# Substitutions in an antibody Fv against a helix-turn-helix DNA binding domain protein

The target is a helix-turn-helix DNA binding domain protein: MNDQDKQILALAGEQFKYSAAREAKARELFGLSGVRFWQEVNRILDTPAAHAHDPHTVTRLKRQRVQRHRPRVTSRML

The starting Fv, with heavy and light chains each numbered sequentially: VH: EVQLVESGAEVKKPGSSVKVSCKASGDSFSDTIYSWVRQAPGQGLEWMGGIIPGDDDANYAQKFQGRVTITADESTSTAYMELSSLRSEDTAVYYCARPDIGDGDGLYTGFELDVWGQGTTVTVSS VL: QSALTQPASVSGSLGQSVTISCTGSSSFDIEYKPVSWYQQHPGKAPNLMIYDDARLSGVSNRFSGSKSGNTASLTISGLQAEDEADYYCSSYETTDIMVFGGGTKLTVL

All structures and outcomes here are computed predictions, not measurements, and real binding may differ.

## Trial 1: heavy p.Thr109Tyr

Heavy p.Thr109Tyr, in CDR-H3, leaves predicted binding about the same. Threonine makes a backbone hydrogen bond with target Gln39, whereas the larger tyrosine only grazes target Gln39 and Asn42. Elsewhere, heavy Asp100 gains a salt bridge to target Arg72 and light Tyr92 loses its hydrogen bond to target Asp46, changes that may cancel. The starting design remains the incumbent, the best so far.

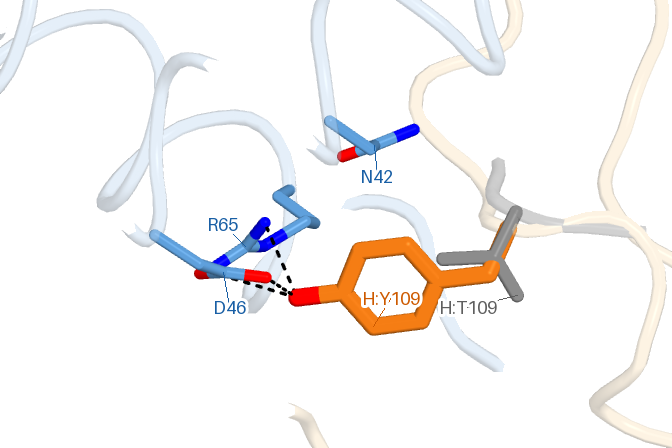
Heavy p.Thr109Tyr, with the old side chain gray, the new one orange, and target Asn42, Asp46 and Arg65 blue. In every panel, a dashed line is a polar contact in that particular model; the text follows the consensus of the predictions, so the two can differ.

## Trial 2: heavy p.Gly102Pro and p.Gly104Lys, light p.Tyr92Leu

These substitutions are predicted to weaken binding. Neither CDR-H3 glycine holds the target steadily, but replacing them may restrict the loop's shape. In CDR-L3, leucine lacks the hydroxyl that lets tyrosine bond to target Asp46. The variant cannot be placed reliably, so both explanations are tentative.

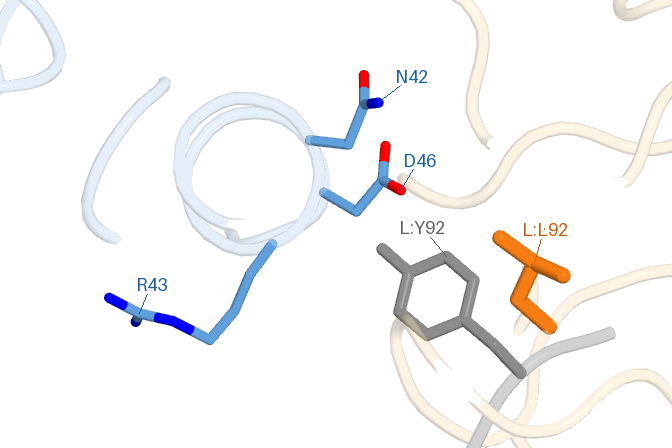
Light p.Tyr92Leu with target Asn42, Arg43 and Asp46.

## Trial 3: heavy p.Asp103Gly and p.Asp105Ala, light p.Tyr32Val

Predicted affinity falls with these smaller residues. In the incumbent, heavy Asp105 pairs with target Arg22 and rests against target Trp38, light Tyr32 lies on target Pro48, and heavy Asp103 has no steady partner. Alanine cannot keep the salt bridge, a plausible cost, although the new arrangement is uncertain and no substitution is isolated.

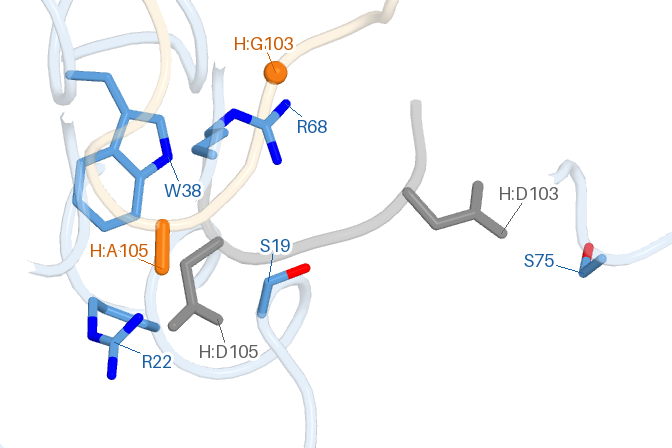
Heavy p.Asp105Ala and p.Asp103Gly, overlaid on the incumbent's pose, with target Arg22, Trp38 and Arg68.

## Trial 4: heavy p.Asp55Asn and p.Gly104Leu

This pair gives a predicted loss. Heavy Asp55, in CDR-H2, hydrogen bonds to target Ser33, which asparagine could in principle also do. The missing charge or the added bulk at heavy position 104 may matter, but no dependable structure separates them.

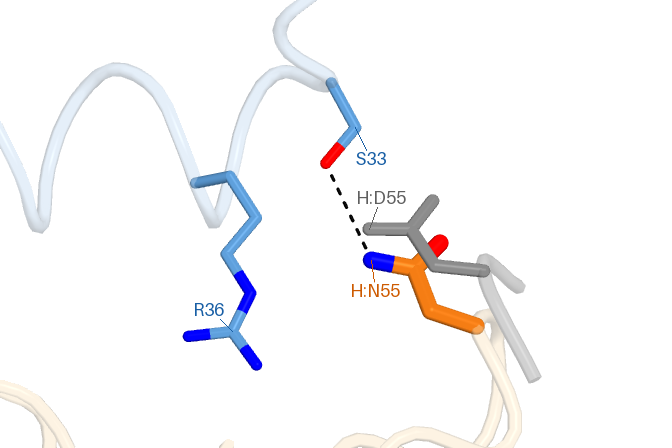
Heavy p.Asp55Asn with target Ser33 and Arg36.

## Trial 5: heavy p.Asp55Ser, p.Asn59Glu and p.Ile101Asp

With these substitutions, the modelled interaction gets weaker. Heavy Asn59 and Ile101 brush target Arg36 and Arg68 respectively, so acids there might seem attractive, while serine shortens the partner of target Ser33. Yet no trustworthy binding geometry emerges: a nearby opposite charge does not guarantee a salt bridge.

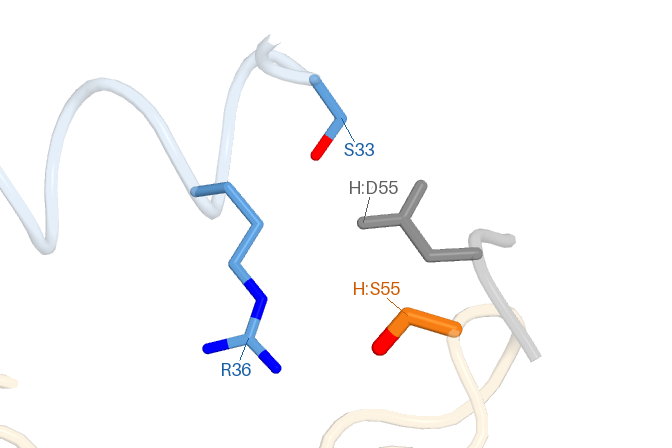
Heavy p.Asp55Ser with target Ser33 and Arg36.

## Trial 6: light p.Tyr92Arg

Predicted binding is stronger with light p.Tyr92Arg. Tyrosine's hydrogen bond to target Asp46 becomes a salt bridge, and arginine also bonds to the backbone of target Asn42. Its positive charge and several hydrogen bond donors probably suit both partners, outweighing some lost packing at target Trp38 and Arg43. This variant becomes the incumbent.

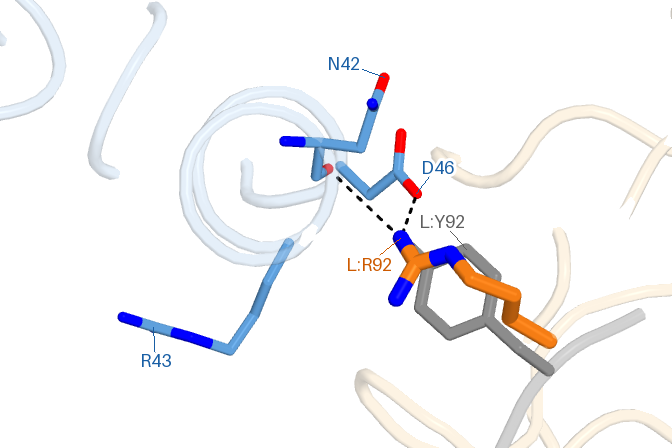
Light p.Tyr92Arg with target Asn42, Arg43 and Asp46.

## Trial 7: heavy p.Leu107Phe and p.Phe111His, light p.Thr95Ala

Predicted affinity holds roughly level with this set. Heavy Leu107, in CDR-H3, nestles among target Trp38, Leu61, Gln64 and Arg65; phenylalanine keeps only Trp38 and Gln64. Heavy His111 skims target Gln39, while light Ala95 retains that residue and adds target Arg43. None is carried forward.

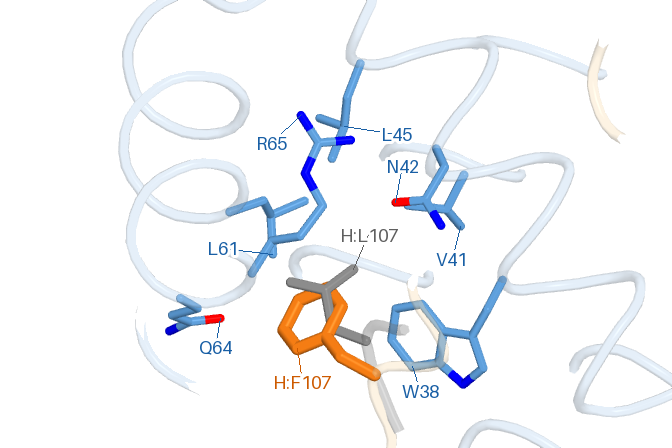
Heavy p.Leu107Phe with target Trp38, Leu61, Gln64 and Arg65.

## Trial 8: heavy p.Asp55Lys and p.Glu112Asp

The pair is predicted to weaken binding. Heavy Asp112 keeps glutamate's contact with target His69, adding a hydrogen bond to it and a salt bridge to target Arg68. Heavy Lys55, however, loses the bond to target Ser33. That loss, or positive charge near target Arg36, may outweigh the gains.

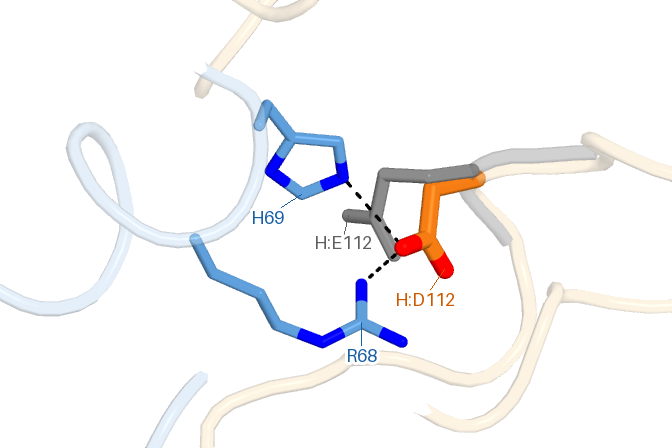
Heavy p.Glu112Asp with target Arg68 and His69.

## Trial 9: heavy p.Leu107Phe

Alone, heavy p.Leu107Phe makes little difference to predicted binding. The ring keeps target Trp38, Gln64 and Arg65 and trades Leu61 for Arg68. This patch seems to accept either hydrophobic side chain, and leucine stays.

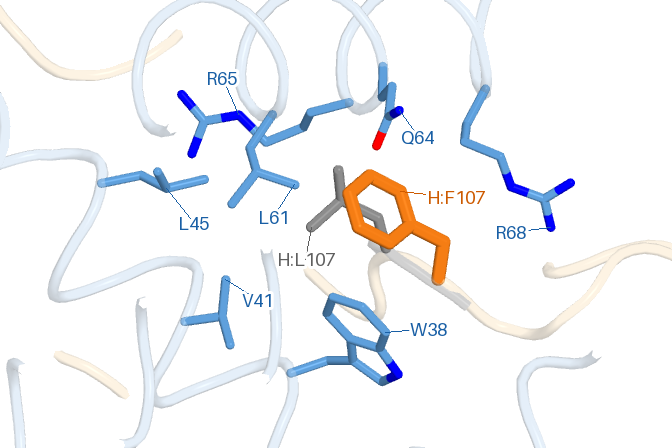
Heavy p.Leu107Phe with target Trp38, Leu61, Gln64, Arg65 and Arg68.

## Trial 10: heavy p.Asp103Trp and p.Glu112Thr, light p.Thr95Asp

Predicted binding is weaker with this combination. Heavy Trp103 loses aspartate's faint contact with target Arg72, and heavy Thr112 still meets target His69. Light Asp95 leaves target Gln39 and pairs with Arg43, but sits near the acidic target Glu40. The binder shifts and sheds packing at target Val35, Asn42 and Gln64, so the cost may be widely spread.

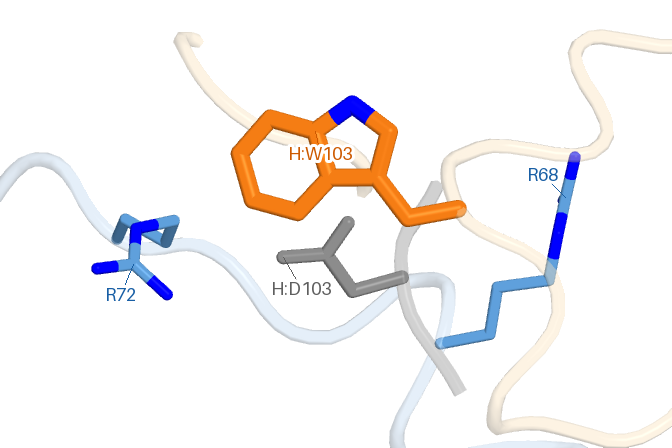
Heavy p.Asp103Trp with target Arg68 and Arg72.

## Trial 11: heavy p.Gly102Lys

The modelled interaction is essentially unchanged by heavy p.Gly102Lys. Glycine only brushes target Arg68, and lysine finds no lasting partner, suggesting that this side chain contributes little. The incumbent stands.

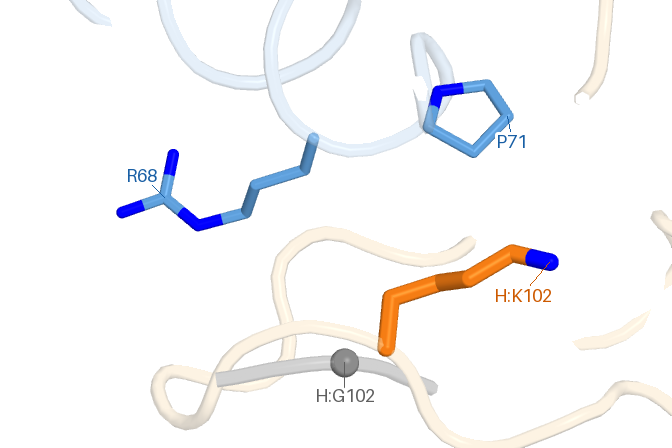
Heavy p.Gly102Lys with target Arg68 and Pro71.

## Trial 12: heavy p.Asp57Glu, light p.Tyr32Arg and p.Thr95Leu

Together these bring a large predicted loss. In the incumbent, heavy Asp57 forms a salt bridge with target Arg36, light Tyr32 covers target Asp46 and Pro48, and light Thr95 meets target Gln39. Reshaping all these sites may spoil the fit, but the new contacts are too uncertain to identify a cause.

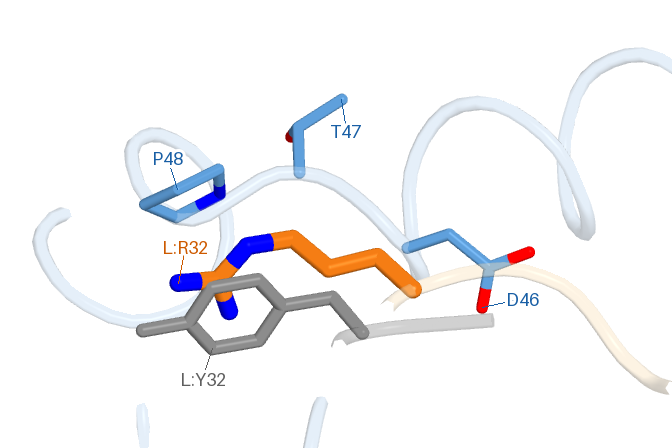
Light p.Tyr32Arg with target Asp46, Thr47 and Pro48.

## Trial 13: heavy p.Asp57Gly and p.Ile101Asp, light p.Tyr32Phe

Predicted affinity falls with this set. Light Phe32 preserves tyrosine's contacts, so the heavy substitutions are likelier causes. Heavy Gly57 gives up the salt bridge to target Arg36, and heavy Asp55 takes it over at the expense of its bond to target Ser33. Heavy Asp101 finds no steady partner.

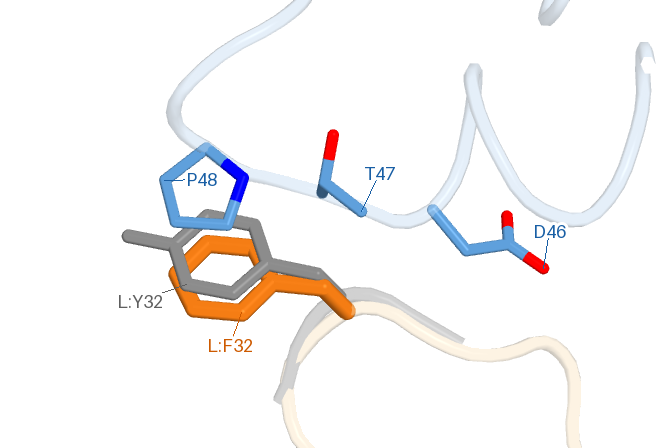
Light p.Tyr32Phe with target Asp46, Thr47 and Pro48.

## Trial 14: heavy p.Asp31Leu, light p.Tyr51Arg and p.Asp53Asn

These substitutions make the modelled interaction weaker. Light Tyr51, a framework residue, hydrogen bonds to target Arg65 and lies against it, Val66 and His69. Arginine merely grazes target Arg65 and Arg68, perhaps repelled by their charge. Heavy position 31 and light position 53 are marginal before and after, though their effects cannot be excluded.

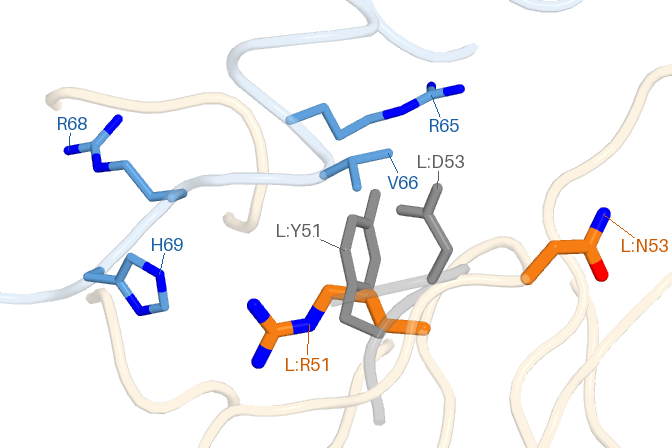
Light p.Tyr51Arg and p.Asp53Asn with target Arg65, Val66, Arg68 and His69.

## Trial 15: heavy p.Thr109Tyr, light p.Thr95Ala

This pair is predicted to strengthen binding. Where heavy Thr109 touches target Asn42, tyrosine reaches target Val35 and Trp38, a hydrophobic surface suited to its ring. Light Ala95 keeps target Gln39 and adds Arg43. Each has appeared in a neutral trial in a different context, so neither earns sole credit. Both join the incumbent.

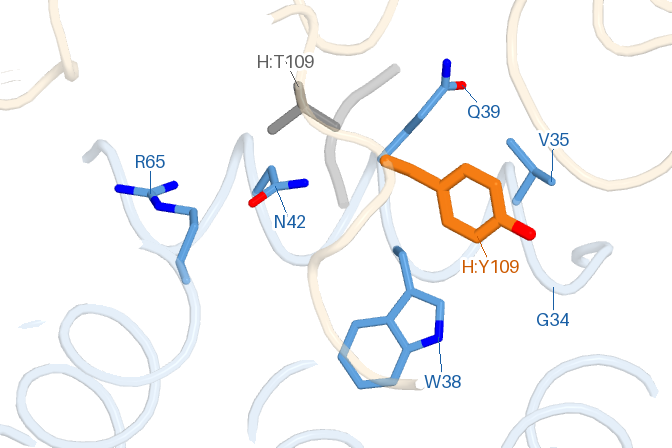
Heavy p.Thr109Tyr with target Val35, Trp38, Gln39 and Asn42.

## Trial 16: heavy p.Leu107Phe

On this incumbent, heavy p.Leu107Phe leaves predicted affinity about level. Phenylalanine keeps target Trp38 but loses leucine's contacts with target Leu61, Gln64 and Arg65. The contacts do not explain why this costs so little. Leucine is retained.

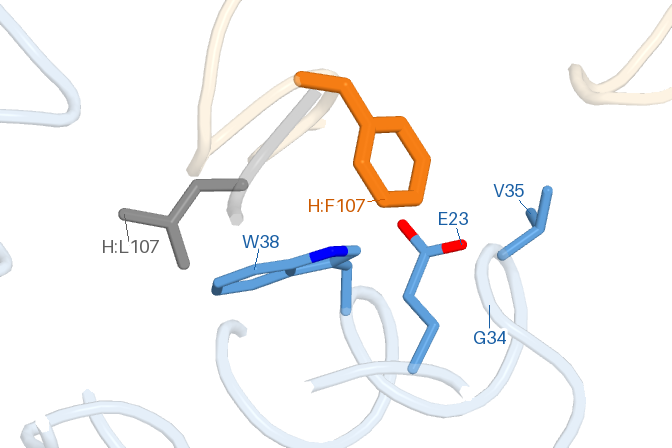
Heavy p.Leu107Phe, with the old binder overlaid on the new pose, beside target Glu23, Val35 and Trp38.

## Trial 17: heavy p.Ile33Val and p.Glu112Arg, light p.Leu56Gln

Predicted affinity rises with these substitutions, and all enter the incumbent. Their own contacts do not explain it. Heavy Val33 loosens isoleucine's contact with target Val35, heavy Arg112 loses glutamate's bond to target His69 and approaches the like-charged Arg68, and light position 56 stays peripheral.

The binder also shifts: light Asp52 meets target Val66 and light Arg92 meets target Arg43, while light Tyr51 loses its bond to target Arg65. The gain may come from this overall repositioning.

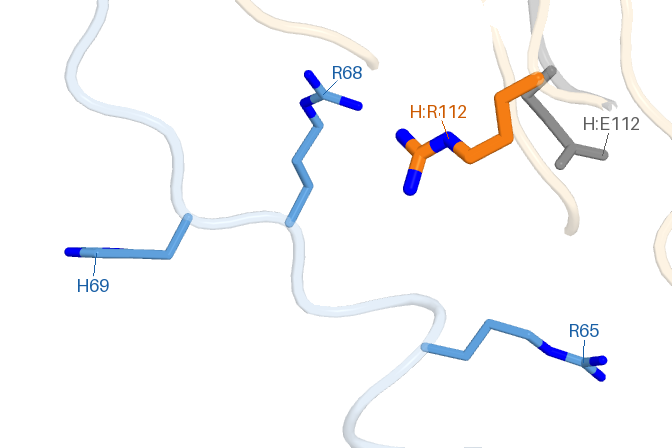
Heavy p.Glu112Arg with target Arg65, Arg68 and His69.

## Trial 18: heavy p.Gly54Val and p.Leu107Phe, light p.Glu93Lys

This combination yields a predicted gain and is carried forward. Heavy Phe107 keeps leucine's contacts, including a backbone hydrogen bond with target Asn42, and adds target Leu61. Heavy Tyr109 gains a backbone bond with target Gln39, while light Arg92 loses its bond to target Asn42. Heavy Val54 only skims target Ser33, and light Lys93 has no steady contact. The ring may fit better in the shifted pose, but its earlier neutral results caution against crediting it alone.

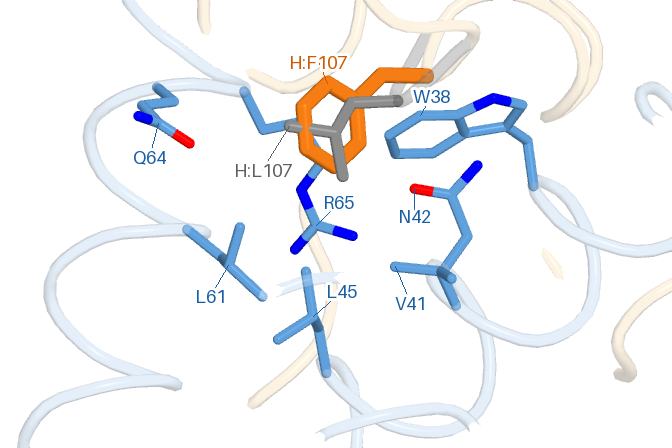
Heavy p.Leu107Phe with target Trp38, Asn42, Leu61, Gln64 and Arg65.

## The final design

The design from trial 18 is the best overall, with far stronger predicted binding than the start and a confidently modelled interface. It carries heavy p.Ile33Val, p.Gly54Val, p.Leu107Phe, p.Thr109Tyr and p.Glu112Arg, with light p.Leu56Gln, p.Tyr92Arg, p.Glu93Lys and p.Thr95Ala.

Its sequence: VH: EVQLVESGAEVKKPGSSVKVSCKASGDSFSDTVYSWVRQAPGQGLEWMGGIIPVDDDANYAQKFQGRVTITADESTSTAYMELSSLRSEDTAVYYCARPDIGDGDGFYYGFRLDVWGQGTTVTVSS VL: QSALTQPASVSGSLGQSVTISCTGSSSFDIEYKPVSWYQQHPGKAPNLMIYDDARQSGVSNRFSGSKSGNTASLTISGLQAEDEADYYCSSRKTADIMVFGGGTKLTVL

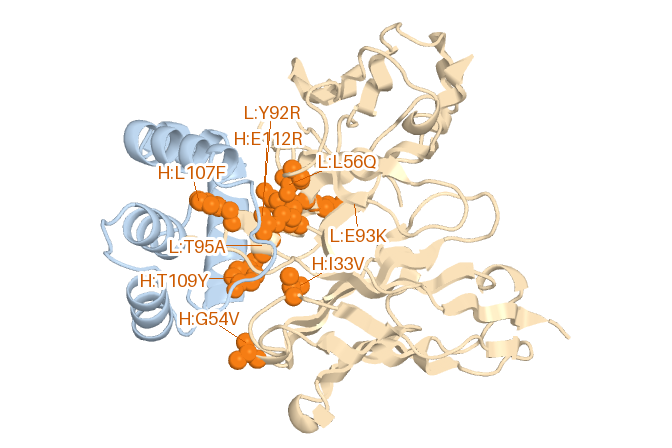
The final complex, with the target pale blue, the binder pale orange and the changed side chains as orange spheres.

## What this target wants from a binder

The predictions favor a hydrophobic CDR-H3 centre: phenylalanine or leucine at heavy 107 against target Trp38, Leu61, Gln64 and Arg65, and tyrosine at heavy 109 over target Val35 and Trp38, accompanied by a small residue at light 95.

Around it, they favor matched polar partners. Arginine at light 92, facing target Asp46, is the only predicted gain traced to a single substitution. Aspartates at heavy 103, heavy 105 and light 96 pair with target Arg68, Arg22 and Arg36 respectively, and heavy Asp55 bonds to target Ser33.

The predictions disfavor replacing heavy Asp55, Asp57, Gly104 or Asp105, or removing the rings at light 32 and 51, although all that evidence comes from combined substitutions. They also caution against discarding a neutral substitution for good, since it can form part of a predicted gain once its surroundings change.